The target is the microcin J25-processing protein McjB C-terminal domain-containing protein from Brevundimonas: MTGWDRGSAPPLPTETRPLAAGVFMAAIEPDVIVLDLATDTYACLPHARDDLSILGPSVEAELGLLGLLADAGLLGDASRSSPGIALDPPVRGFPARPSLWSIPAAASLVVAAATARRLGPLAPIRTLISALPSPPVGHADTARVAAVVAAFTRLLPWVPDQGACLYRAFVLLSMLRRAGQNAVWVFGVRTWPFSAHCWLRIGDAVLDDDPERVSHYTPIMEV

The starting design is a 63-residue minibinder: MERREPEVEVRTAKTPRKTYSIFRFRRGPNLKTDDVVPVSDPLYDIEIYVKDGELVVTPEERR

Computed backbone of the complex, before any changes:
Amino acid sequence: MTGWDRGSAPPLPTETRPLAAGVFMAAIEPDVIVLDLATDTYACLPHARDDLSILGPSVEAELGLLGLLADAGLLGDASRSSPGIALDPPVRGFPARPSLWSIPAAASLVVAAATARRLGPLAPIRTLISALPSPPVGHADTARVAAVVAAFTRLLPWVPDQGACLYRAFVLLSMLRRAGQNAVWVFGVRTWPFSAHCWLRIGDAVLDDDPERVSHYTPIMEV
Amino acid sequence: MERREPEVEVRTAKTPRKTYSIFRFRRGPNLKTDDVVPVSDPLYDIEIYVKDGELVVTPEERR
């Protein structure tokens, strides 16, 4: 472009900078929402959607906006691994089908619930993620997942409910991992009013929530 | 247990074209349903409260 329209402001210089470790962004017109695991906070940049480009683990914006982000501690020095968020909206629930696998799953629920109680209702998201059993190395087994979900659904009403989606997702994911299975832990946001929610998915199936409810949220982080 | 400050931090940056704001808020019990925290910003009145265990932030453009 050799020039610009006299009726518009000259373009401002932009730059691409990496986000700090544990910082995630989602665009929700007209705003940008941030999740910062290091401080266990959310942030909003009102009316910044058109002035900021989210490029996976990096952001492109004018220098003044980048300065604000840097002053807020949201920019980093090193690129990080960037497998993208699978943003497929969930379209169905996951079946709960009891089997003999449901018996050890029930025992694992007790362990997971005790862990969550010990951590407390205000445990930072990063602490909950760190407390999960290690990701399994085995093969996916839909029947085993269904048995774990069945045990979870049947027994959850008998466990003191913290009332938070974080507690529910943590317990079920812990149970799945102890059974050699895994799911994606999705954290989503919406505005206005601002609200944050989380759930578990396998592909397009939601395990611990209503697919219609979660469809109102924009995913910001997957673990 | 109450903290000595509101759970919202506001930062602002002015550029030749636009004023940008960032509203950072915590997840936690320091804000209650009856706690409305007015936060000064050039462009927005902000209300912060807790509903059903979730932090709710409602920026409205100044009139």

The site centres on exposed target strands. The binder's second strand pairs with the backbone of target Tyr42 and Cys44, and its fifth with target Phe194. Its first strand lies against the target helix bearing Leu68 and Ala72. All structures and binding verdicts here come from computation, not measurement. Each trial mutates the parent sequence, meaning the best design so far.

Do T12L, R27M and Y44D together impair binding?

Result: Yes, predicted binding is impaired. The binder's loop residue Arg27 loses its salt bridge to target Asp40, and Asp44 cannot hold target Pro46 and His47 as tyrosine did. The binder shifts, gaining a salt bridge through its Arg26 but losing its backbone pairing with target Phe194. No single mutation can be blamed.

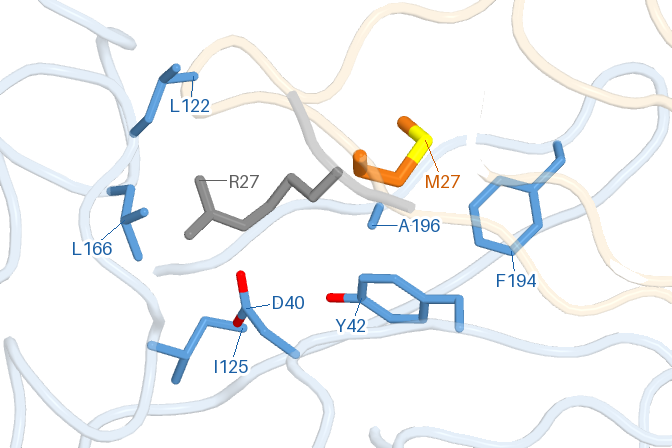
R27M near target Asp40, Tyr42 and Phe194, with the old side chain gray, the new one orange and target residues blue. In every panel, a dashed line is a polar contact in that particular model; the description keeps to bonds found in a majority of the models.

Does E54S damage the interface?

Result: No, binding is predicted to hold. On the binder's fifth strand, glutamate's hydrogen bond to target Ser195 gives way to a glancing contact with Ala196, suggesting that the bond contributes little. The parent sequence stays.

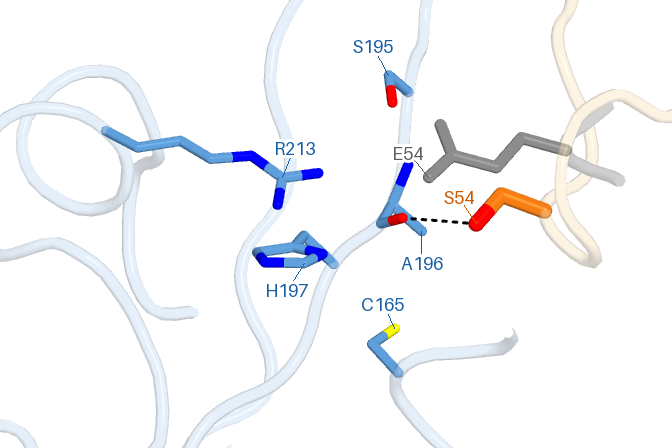
E54S beside target Ser195 and Ala196.

Is binding preserved with R11F and F23M?

Result: No, it is predicted to drop. Both positions keep their target partners, and binder Met23 still pairs with the backbone of target Cys44. Next door, however, binder Arg24 loses hydrogen bonds to target Thr39 and Thr41, a possible indirect cost.

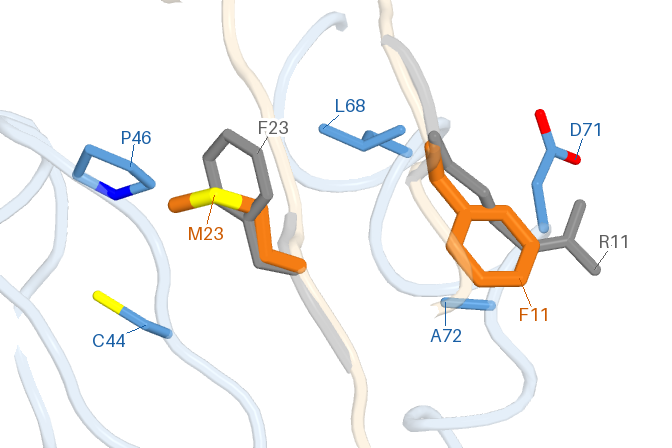
F23M and R11F with target Cys44, Pro46, Asp71 and Ala72.

If only improvements are worth keeping, does R11A with S21A qualify?

Result: It doesn't; predicted binding is flat. Binder Ala11 lets go of target Asp71 and Ala72, while binder Ala21 meets target Pro46. The pose shifts, and binder Leu55 picks up contacts with target Pro46 and His47 as binder Tyr44 loses them, perhaps an even trade.

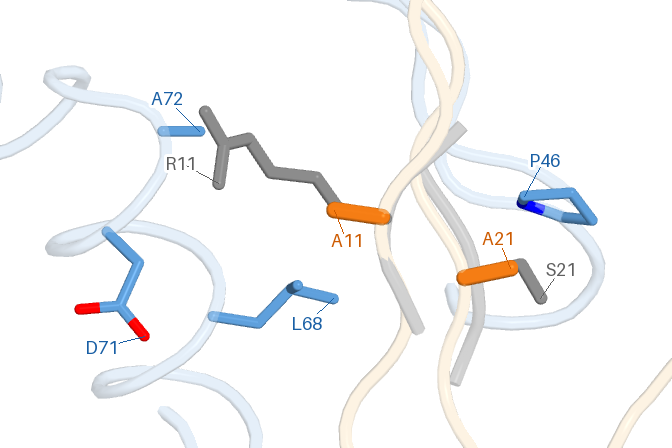
S21A and R11A with target Pro46, Leu68, Asp71 and Ala72.

What happens to affinity when R11K is introduced?

Result: Modelled affinity holds steady. Lysine, also long and positively charged, rests against target Asp71 and Ala72 as arginine does.

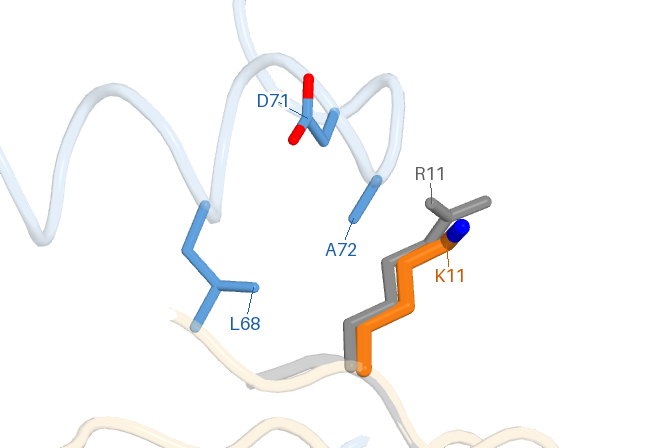
R11K beside target Leu68, Asp71 and Ala72.

Does the variant with R24G and R27K gain or lose affinity?

Result: It loses predicted affinity. Glycine strips the binder's second strand of a salt bridge to target Asp36 and hydrogen bonds to Thr39, Thr41 and Ala72. Binder Lys27 keeps its charge yet loses target Asp40 and the Ala123 backbone, perhaps because it lacks arginine's reach and branched tip. Either loss could matter.

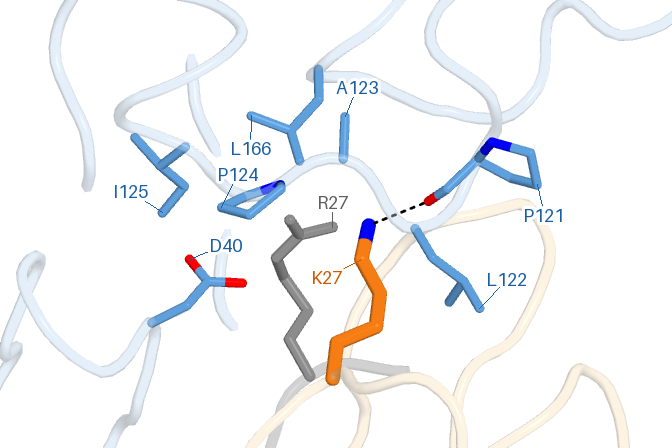
R27K with target Asp40, Leu122 and Ala123.

Do A13Y, F25N and E54Y impair binding?

Result: Yes, predicted binding is severely impaired. The binder cannot be placed reliably, so there are no new contacts to interpret. In the parent sequence, Phe25 nestles among target Tyr42, Ala43 and Phe194, and binder Ala13 meets target Leu68. Removing that ring or adding bulky tyrosines could each spoil the fit.

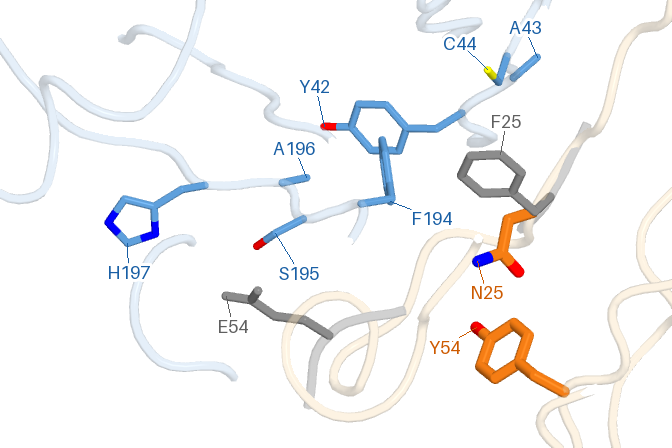
F25N and E54Y with target Tyr42, Phe194 and Ser195.

Does T58I damage the interface?

Result: No, binding likely holds, according to the prediction. Isoleucine on the binder's fifth strand makes fuller contact with target Pro193, while binder Tyr44 loses its hydrogen bond to target His47. The starting design remains the parent sequence.

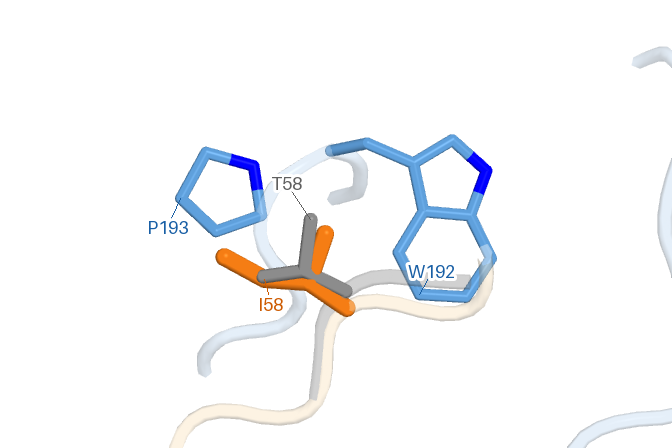
T58I beside target Trp192 and Pro193.

Is binding preserved in the P59L variant?

Result: Preserved and improved, in the model. Proline on the binder's fifth strand touches only target Trp192, whereas leucine spans Trp192 and Pro46. Covering both nonpolar rings plausibly outweighs the contacts lost elsewhere, with target Leu166 and through the hydrogen bond to His47. P59L joins the parent sequence.

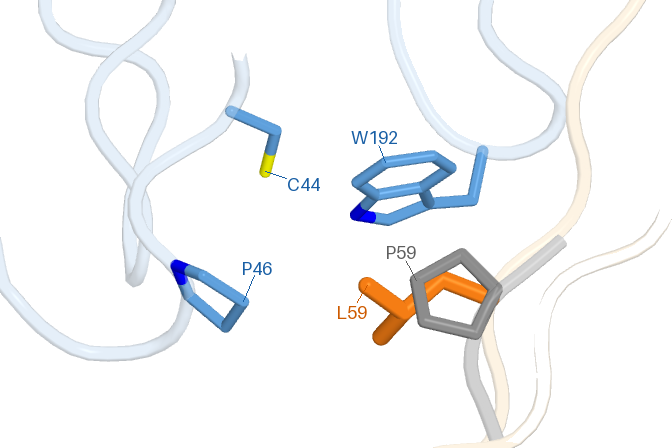
P59L with target Pro46 and Trp192.

Does the combination of R24I, E54Q and V57M qualify as an improvement?

Result: It doesn't; predicted binding goes down. Binder Ile24 touches target Thr41 but cannot reproduce arginine's polar network around Asp36. Binder Gln54 gives up the salt bridge that glutamate now makes to target Arg213, while binder Met57 keeps its backbone pairing. The lost charge pairs are plausible causes.

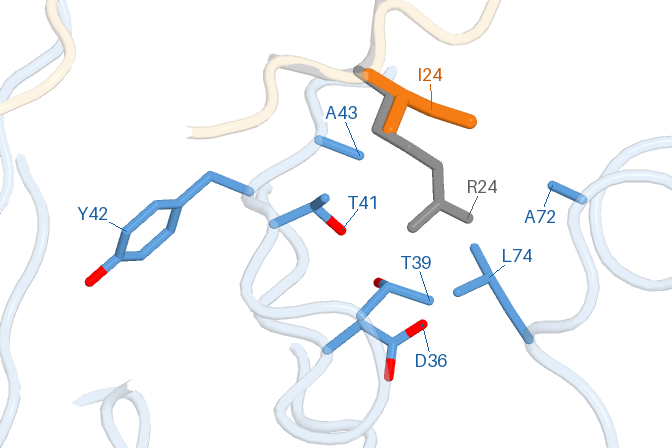
R24I with target Asp36, Thr39 and Thr41.

What happens to affinity with Y44T?

Result: Predicted affinity falls. Tyrosine reaches from the binder's fourth strand to target Pro46 and His47, and threonine seems too short to do so. Binder Leu59 also slips off Pro46, and binder Val57 off target Trp192, suggesting that the ring supports neighbouring contacts.

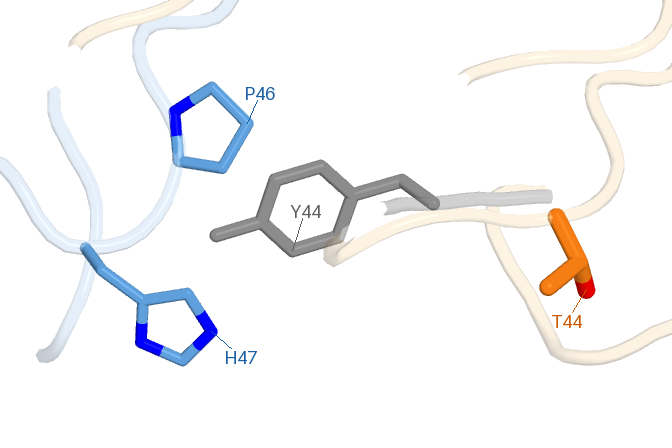
Y44T beside target Pro46 and His47.

Does the binder gain or lose affinity with R17K, R24K and G28N?

Result: It gains predicted affinity. Binder Lys17 keeps the salt bridge to target Asp51, and binder Lys24 the one to target Asp36, though without arginine's other hydrogen bonds. In a binder loop, Asn28 settles against target Leu122, which glycine only grazes, and binder Arg11 gains a hydrogen bond to the backbone of target Asp71. These additions may help, but credit cannot be assigned. All three mutations carry forward.

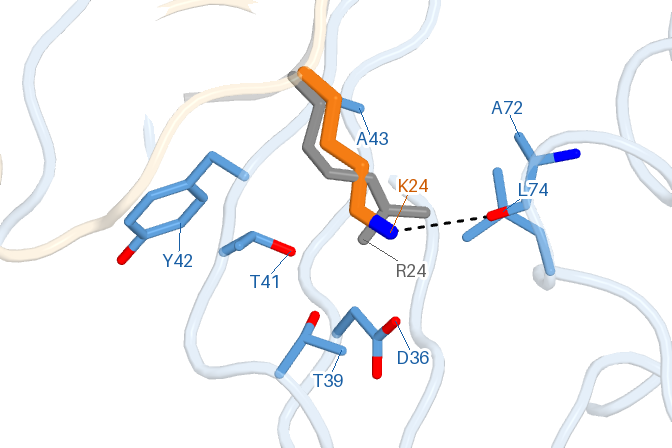
R24K with target Asp36, Thr41 and Ala43.

Do Y20F, R27S and L59A impair binding?

Result: Yes, predicted binding falls sharply. Binder Phe20 lacks the hydroxyl that bonded to target Glu62. Binder Ser27 hydrogen-bonds to target Asp40 but forfeits the salt bridge and the reach to Ala123 and Ile125. Binder Ala59 leaves target Pro46 and Trp192. New contacts elsewhere apparently cannot offset these combined losses.

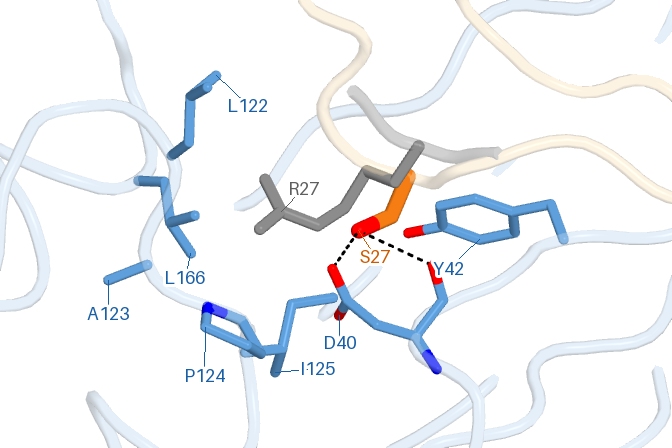
R27S with target Asp40, Tyr42, Ala123 and Ile125.

Does L59K damage the interface?

Result: Yes, binding is expected to suffer badly. Lysine still touches target Pro46 and Trp192, so contacts alone don't explain the drop. A likely reason is the cost of placing a charge against this nonpolar patch.

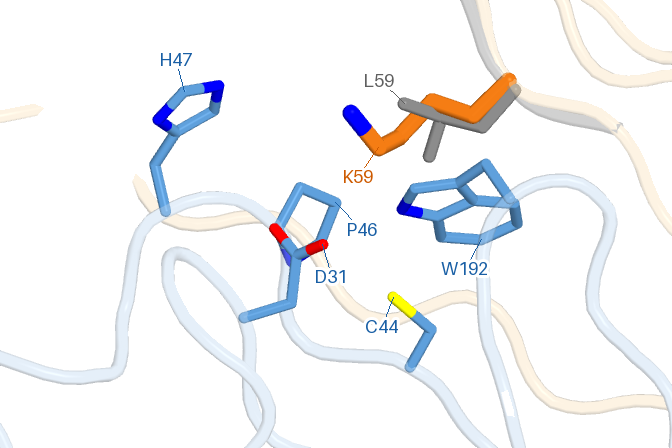
L59K with target Pro46 and Trp192.

Is binding preserved with R11Y and I48V?

Result: It is predicted to be preserved and improved. Binder Tyr11 loses the hydrogen bond to target Asp71 but lies across the helix, touching Leu68 as well as Asp71 and Ala72. Binder position 48 makes no lasting target contact either way. The broader coverage may explain the gain, though an internal effect of valine remains possible. Both mutations enter the parent sequence.

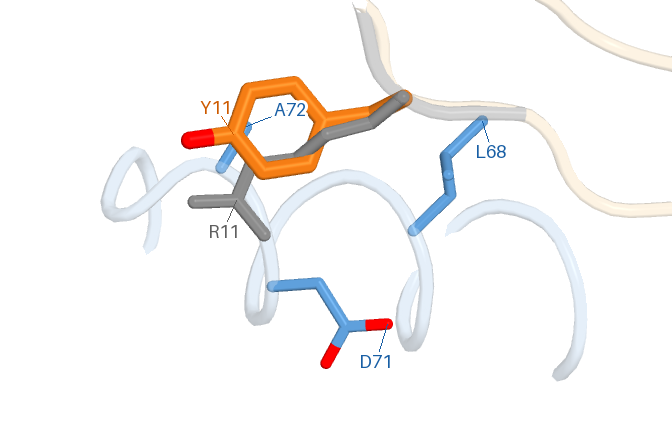
R11Y beside target Leu68, Asp71 and Ala72.

Does I22L with R26P earn a place as an improvement?

Result: It doesn't; computed binding is flat. On the binder's second strand, Leu22 trades target Leu69 for Ala43 while retaining Leu45, Leu68 and Ala72. Binder position 26 only brushes the target as either arginine or proline.

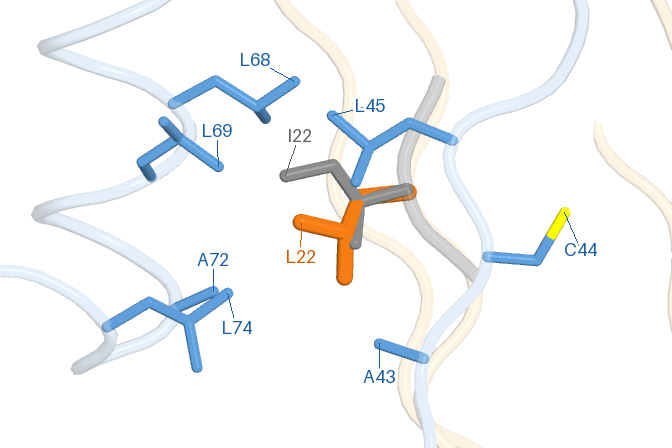
I22L among target Ala43, Leu45, Leu68 and Leu69.

Does I22L paired with T33P gain or lose affinity?

Result: Neither; predicted affinity is conserved. Binder Leu22 makes the same hydrophobic trade, and binder loop position 33 has no persistent target contact before or after. Neither mutation is kept.

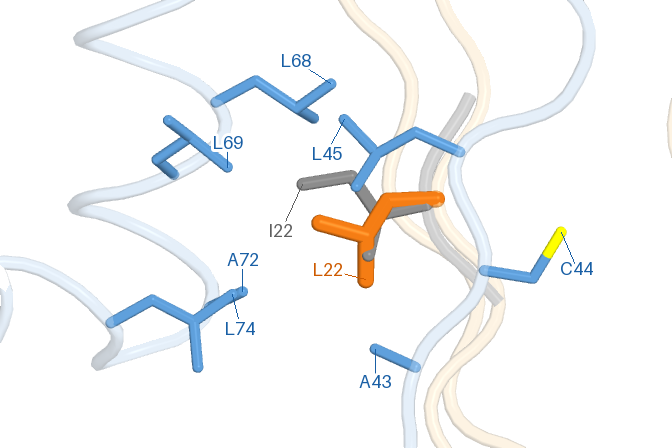
I22L with target Ala43, Leu45, Leu69 and Ala72.

The best design overall carries R11Y, R17K, R24K, G28N, I48V and P59L. It has a confidently modelled interface and is predicted to bind far better than the start: MERREPEVEVYTAKTPKKTYSIFKFRRNPNLKTDDVVPVSDPLYDIEVYVKDGELVVTLEERR

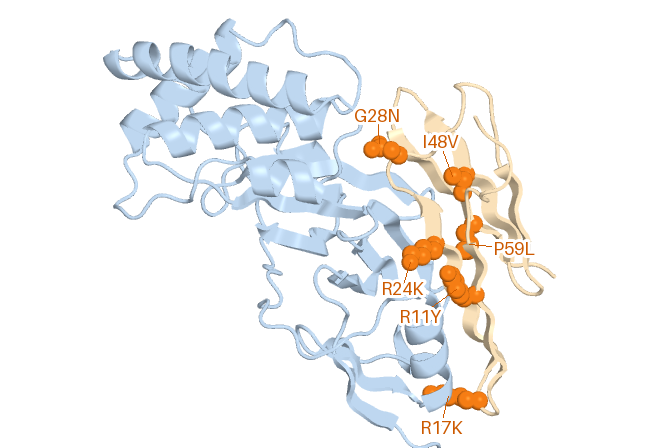
The final complex, with the target pale blue, the binder pale orange and the mutated side chains as orange spheres.

The predictions favor a binder anchored by backbone pairing, with its Phe23, Phe25 and Val57 meeting target Cys44, Tyr42 and Phe194. The clearest side-chain preferences, each tested alone, are a hydrophobic leucine at binder position 59, spanning target Pro46 and Trp192, and a tyrosine at binder position 44, against target Pro46 and His47.

Combined mutations give more tentative guidance. On the binder, they favor Tyr11 along the target helix, Tyr20 for target Glu62, an aromatic residue at 25, a positive charge at 24 near target Asp36, and arginine at 27 for target Asp40. Binder position 22 accepts either isoleucine or leucine. The changes the predictions most clearly disfavor are lysine at 59 and a short polar side chain at 44, and every variant that replaces binder Phe25 or Arg27 also fares worse.